Scientist: The site on prefoldin subunit 1, from seed plants, is helical and mixes greasy side chains with charged and polar ones. How does a minibinder cover the first kind while accommodating the rest?

The target is: MADEATRAAFMEIQASMIELTGKLKQVQNQMRNKEGDRKRAFLTLEELRPLPEETNTYKSIGRTFVLEPKTVLEGEQEQKLKDSEAAVASLQTSKEYLEKQVAEVENNLRELLQQEPGIAQQIMSMSM

The starting binder is: SDEEIREEAREQLEELIEKRQELIEMLNESDDDDDDADDDEREELMVELIIISIRIVALAALLA

Here is the predicted structure of the unmutated complex.
């Protein structure tokens, strides 16, 4: 028979897992977006570098193209590359922290279920 | 990007549902065998079933 404390602890664990899973997926999505930004900046730099310095290069602004010197375009892309790399590193740290929190919550669940024989059966009978 | 998250979550959910079904089948076989030495093994299967069910609920909530 599950007592009030055991039921409350289980429900808290379930709520924590739902919250952490959502946060983890959000961080993973943000990382993918920043990796895409990094890749686009890198490829743009690879296209710009072999061009002669006097080449007329244009920047897309909305639906218009504006002349912008090659060196300025390269500088902007280099900054985007640096910024996206920094963002990915920061997000990786957040991801590792969240993964650690998930593992801790799962360990707490294992400890709860192993406090006494039969707790797992009682939890299953609650219609998970 | 949002679509990639949802597809990855669906793949993970499908894998967990398959594993959950395997655990249920193992529990049903253990219950029918009348083997007294399996009580600890049966308890461990129930613990794993609960853990996997919570992971399924969390992923399903994300996809809702």
């Amino acid at each position: 028979m599950a007592d009030e404390a055991t039921r409350a602890a289980f429900m808290e664990i379930q709520a924590s897992m739902i919250e952490l899973t959502g946060k983890l997926k959000q961080v993973q999505n943000q990382m993918r977006n920043k990796e895409g930004d990094r890749k686009r900046a890198f490829l743009t730099l690879e296209e710009l570098r072999p061009l002669p310095e006097e080449t007329n290069t244009y920047k897309s602004i909305g639906r218009t193209f504006v002349l912008e010197p090659k060196t300025v375009l390269e500088g902007e892309q280099e900054q985007k590359l640096k910024d996206s790399e920094a963002a990915v590193a920061s997000l990786q740290t957040s991801k590792e922290y969240l993964e650690k929190q998930v593992a801790e919550v799962e360990n707490n669940l294992r400890e709860l279920l192993q406090q006494e024989p039969g707790i797992a059966q009682q939890i299953m009978s609650m219609s998970m | 990007s949002d679509e990639e998250i949802r597809e990855e979550a669906r793949e993970q959910l499908e894998e967990l549902i398959e594993k959950r079904q395997e655990l249920i089948e193992m529990l049903n076989e253990s219950d029918d065998d009348d083997d007294d030495a399996d009580d600890d093994e049966r308890e461990e299967l129930m613990v794993e079933l609960i853990i996997i069910s919570i992971r399924i609920v969390a992923l399903a909530a994300l996809l809702a």

Colleague: Every structure and change in binding here is computed, not measured. Each round is compared with the template, the best design so far.

Scientist: Does E48Q/I50L, in the binder's second helix, bind tighter or looser?

Colleague: Looser, by prediction. Gln48 loses the salt bridge to target Arg110, though binder Glu44 picks one up. Leu50 keeps most of isoleucine's hydrophobic partners but loses the target's Phe10 and Leu109. Either loss could be responsible.

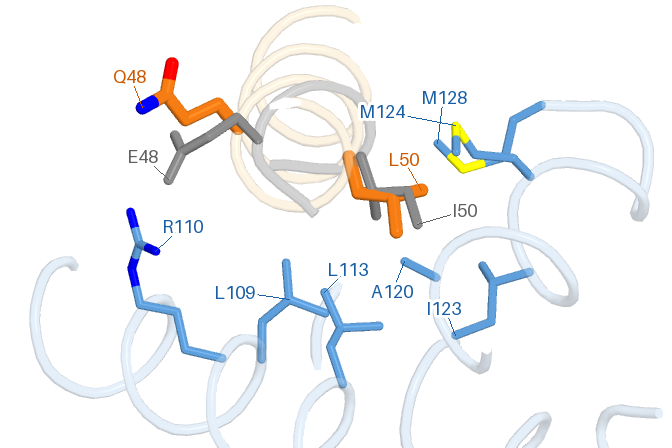
E48Q/I50L near target Arg110, Leu113 and Met124, with old side chains gray, new ones orange and target residues blue. Dashes in these pictures mark polar contacts in a single prediction; some don't hold up in repeat predictions, and the text doesn't count them.

Scientist: Is E8Y, in the first helix, an improvement?

Colleague: No, a predicted step backward. Glu8 forms a salt bridge with target Arg32, whereas tyrosine only rests against it. That packing apparently cannot repay the lost charge pair.

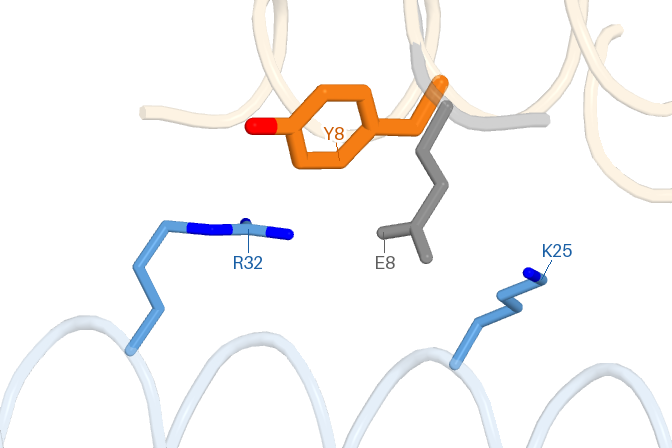
E8Y beside target Lys25 and Arg32.

Scientist: If I introduce I54T/A58L in the second helix, does binding go down?

Colleague: No, it holds about steady in the model, but the binder shifts. Ile54 touches the target's Phe10, Met17 and Leu109; polar threonine keeps only Met17. Position 58 trades target Ile18 and Thr21 for Val102. The first helix loses its polar links to target Lys25 and Arg32, while binder Ile51 gains contacts that may compensate.

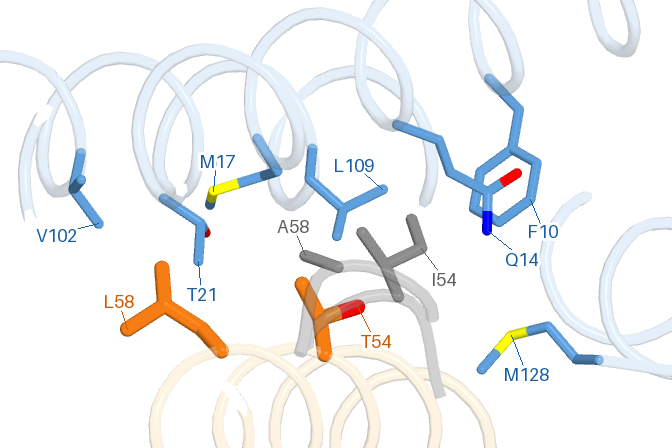
I54T/A58L with target Phe10, Met17, Thr21, Val102 and Leu109.

Scientist: What would you expect E8R/I54V to do?

Colleague: Probably strengthen binding, so this becomes the template. Val54 keeps isoleucine's three partners and adds target Gln14, through packing and a backbone hydrogen bond. Binder Ile5, Ile51 and Leu59 also gain contacts. Arg8 gives up the salt bridge and lies against target Arg32, like charge beside like. That makes valine the more plausible contributor, but neither replacement is isolated.

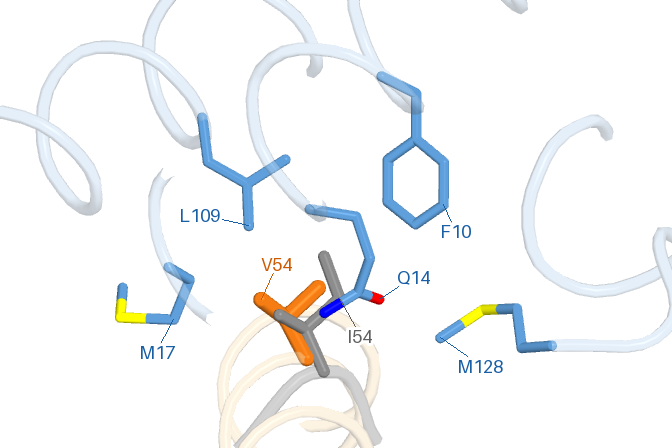
I54V with target Phe10, Gln14, Met17 and Leu109.

Scientist: Is L49A, in the second helix, tighter or looser?

Colleague: Neither; predicted affinity roughly matches the template, which stays. Leu49 touches target Met124, while alanine touches Met128. Binder Leu27 picks up Met124 and Ile50 loses Met128, so the contacts seem merely redistributed.

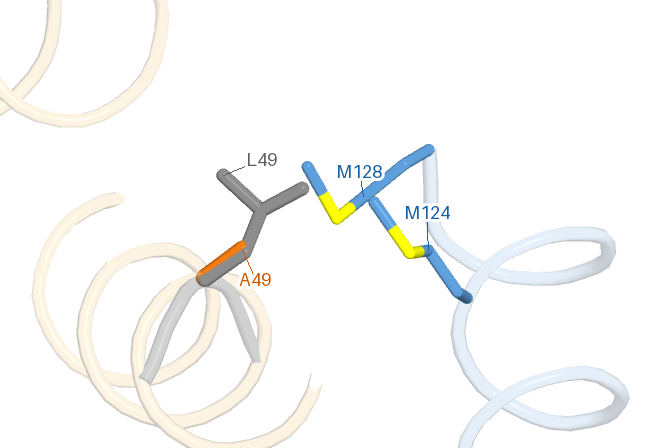
L49A beside target Met124 and Met128.

Scientist: Does Q12D, in the first helix, improve on the template?

Colleague: Yes, a predicted improvement, and it is carried forward. Glutamine's hydrogen bond to target Lys25 becomes a salt bridge. As the only replacement, aspartate earns the credit, probably by offering that lysine a full negative charge.

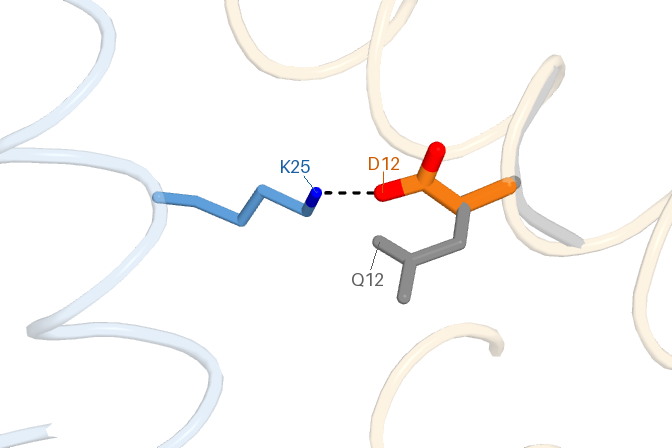
Q12D beside target Lys25.

Scientist: With M46I/I51V, both in the second helix, does binding drop?

Colleague: No, it is predicted to hold. Ile46 covers the target's Ala120, Gln121 and Met124, as methionine does. Val51, one carbon smaller than isoleucine, still reaches target Glu106, Leu109 and Arg110. The template stays.

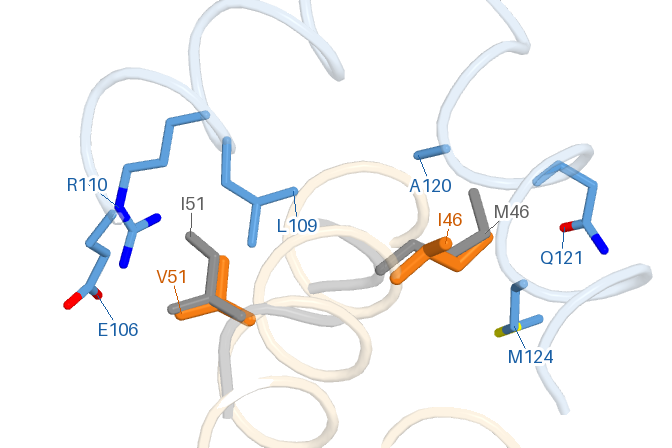
I51V/M46I with target Glu106, Leu109, Arg110, Ala120, Gln121 and Met124.

Scientist: What should D39E/V47I, along the same helix, do?

Colleague: Probably nothing to binding. Neither acid at position 39 makes a lasting target contact, and Ile47 meets target Leu113 just as valine does.

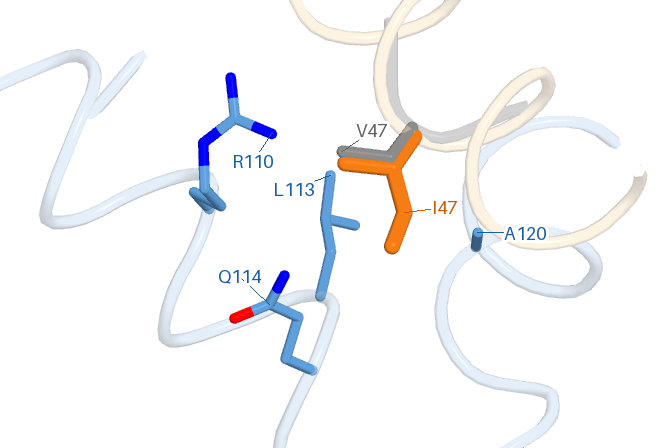
V47I with target Arg110, Leu113, Gln114 and Ala120.

Scientist: Is L27H/A58F, one replacement in each helix, tighter or looser?

Colleague: Far looser, by prediction. Leu27 only grazes target Met124, whereas Ala58 nestles against the target's Met17, Ile18 and Thr21. The variant cannot be placed reliably, so its contacts are unknown. Crowding by the phenyl ring is plausible, but histidine could contribute.

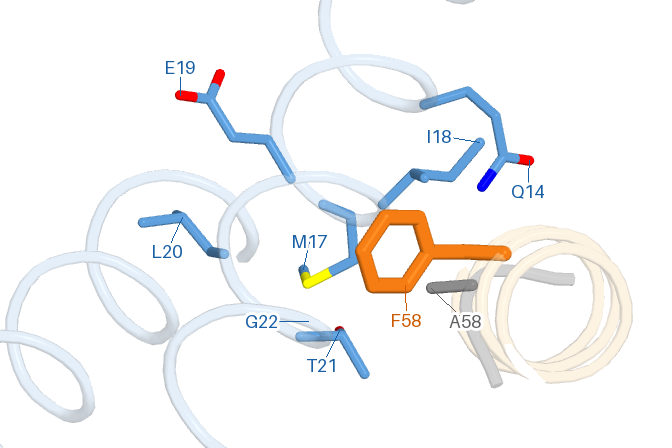
A58F laid onto the template's pose, near target Met17, Ile18 and Thr21.

Scientist: Is V47I alone an improvement?

Colleague: No, it is computed to be roughly equal. Both side chains lean on target Leu113, and the extra carbon finds no new partner.

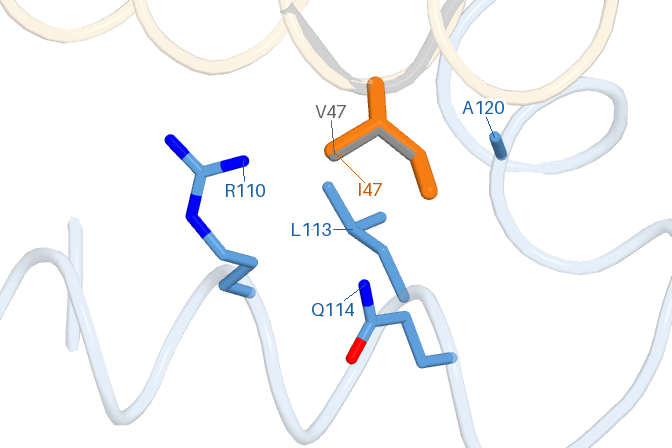
V47I near target Leu113 and its neighbors Arg110, Gln114 and Ala120.

Scientist: If I introduce E48R/A58F, does binding go down?

Colleague: Yes, predicted binding drops sharply, with no trustworthy pose. Arginine puts a positive charge where Glu48 pairs with target Arg110, and phenylalanine again fills alanine's close-fitting position. Two large losses sharing Phe58 cast suspicion on it, although it never appears alone.

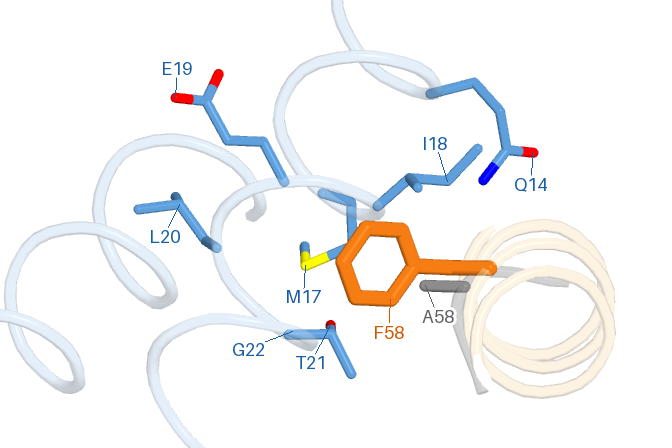
A58F superimposed on the template's pose, with target Gln14, Met17, Ile18 and Thr21.

Scientist: What do you expect from M46I by itself?

Colleague: Probably no real change in binding. Isoleucine keeps the target's Ala120 and Met124, though here it lets go of Gln121. Either hydrophobic side chain seems adequate.

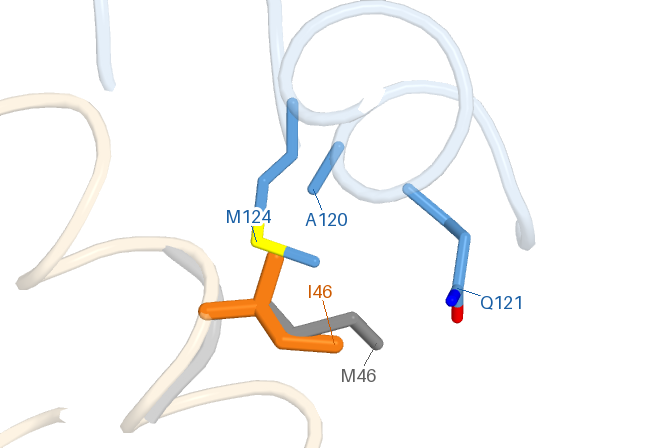
M46I with target Ala120, Gln121 and Met124.

Scientist: Is E4D/L62V, near the binder's two ends, tighter or looser?

Colleague: Looser, in the prediction. Glu4 just brushes the target's Asn29 and Asn33, and aspartate brushes Arg32 instead. Val62 keeps leucine's contact with target Lys25 and adds Thr21. These contacts do not explain the loss, though valine is generally less comfortable in a helix.

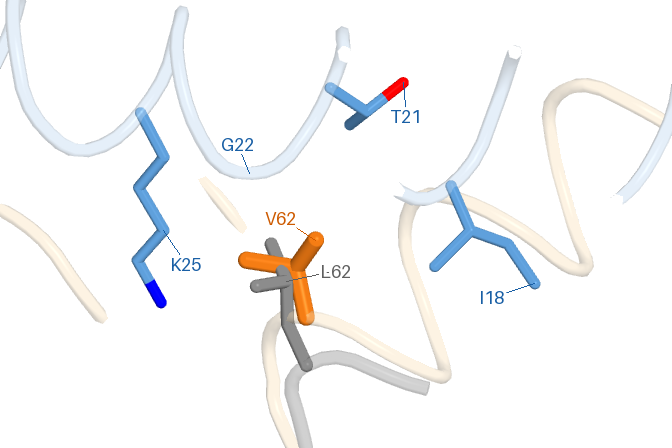
L62V with target Ile18, Thr21, Gly22 and Lys25.

Scientist: Does V47I/I51V improve things?

Colleague: No, predicted binding is roughly equal. Position 47 still meets target Leu113, and position 51 the target's Glu106, Leu109 and Arg110. These two branched side chains appear interchangeable at both.

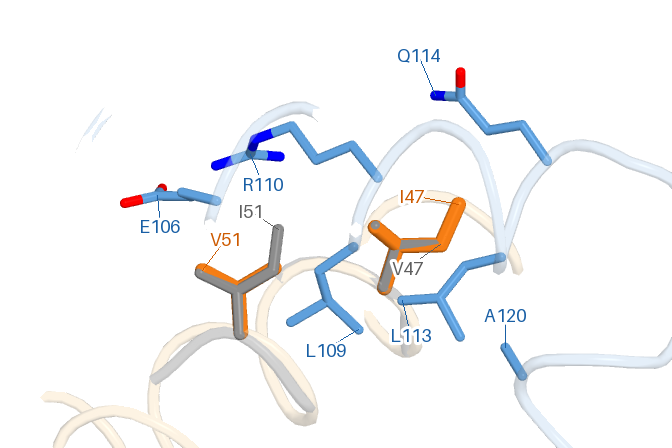
I51V/V47I with target Glu106, Leu109, Arg110 and Leu113.

Scientist: With E43Q, in the second helix, does binding fall?

Colleague: No, it holds in the model. Glu43 skims the target's Leu113 and Ala120, while glutamine settles against Pro117. The charge has no salt bridge to lose, which may be why it matters little.

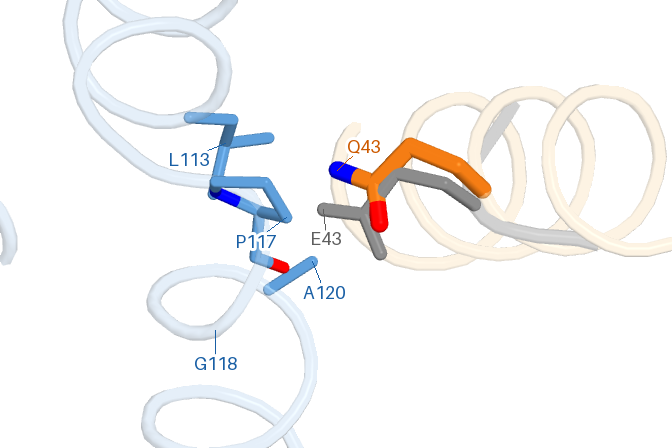
E43Q with target Leu113, Pro117 and Ala120.

Scientist: What would M46K/A58V do?

Colleague: Probably weaken binding greatly. Lys46 hydrogen-bonds to target Gln121 and keeps Met124, but loses Ala120 and brings charge to a greasy patch. Val58 keeps target Met17 and Thr21 but loses Ile18. Binder Ile5, Arg8 and Ile51 also shed contacts, suggesting a wider disturbance that either replacement could cause.

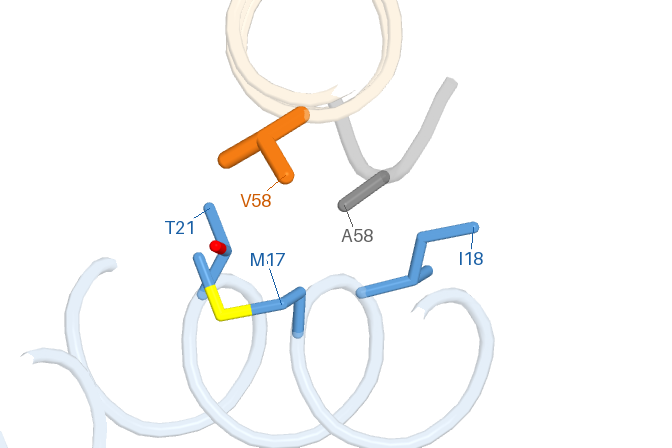
A58V with target Met17, Ile18 and Thr21.

Scientist: Which design comes out best overall?

Colleague: The template from round six, carrying E8R/Q12D/I54V. It has a confidently modelled interface and is predicted to bind far better than the start.

Its sequence is: SDEEIRERAREDLEELIEKRQELIEMLNESDDDDDDADDDEREELMVELIIISVRIVALAALLA

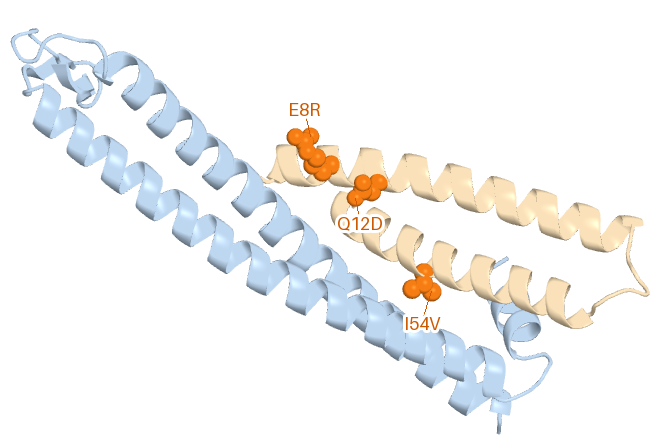
The final complex, with the target pale blue, the binder pale orange and side chains that differ from the start as orange spheres.

Scientist: So what does this target want from a binder?

Colleague: The predictions favor a hydrophobic face on the second helix. Binder Met46, Val47 and Ile50 cover the target's Leu113, Ala120 and Met124, while Ile51 and Val54 meet its Leu109, and Val54 also its Phe10, Gln14 and Met17. Isoleucine serves at 46, isoleucine or valine at 47 and 51, and even alanine at 49.

Around that face, they favor complementary charges: binder Asp12 for target Lys25, Glu48 for Arg110, and Arg55 for Glu106, though only the first is tested in isolation. Position 8 is unsettled, since tyrosine does worse than glutamate and arginine succeeds only alongside Val54.

They also favor keeping alanine at 58. Leucine is tolerated there with a shifted pose, while phenylalanine and valine accompany large predicted losses. Lysine at 46, removal of the acid at 48, leucine at 50, aspartate at 4, histidine at 27 and valine at 62 also deserve caution, although each is seen only with a second replacement.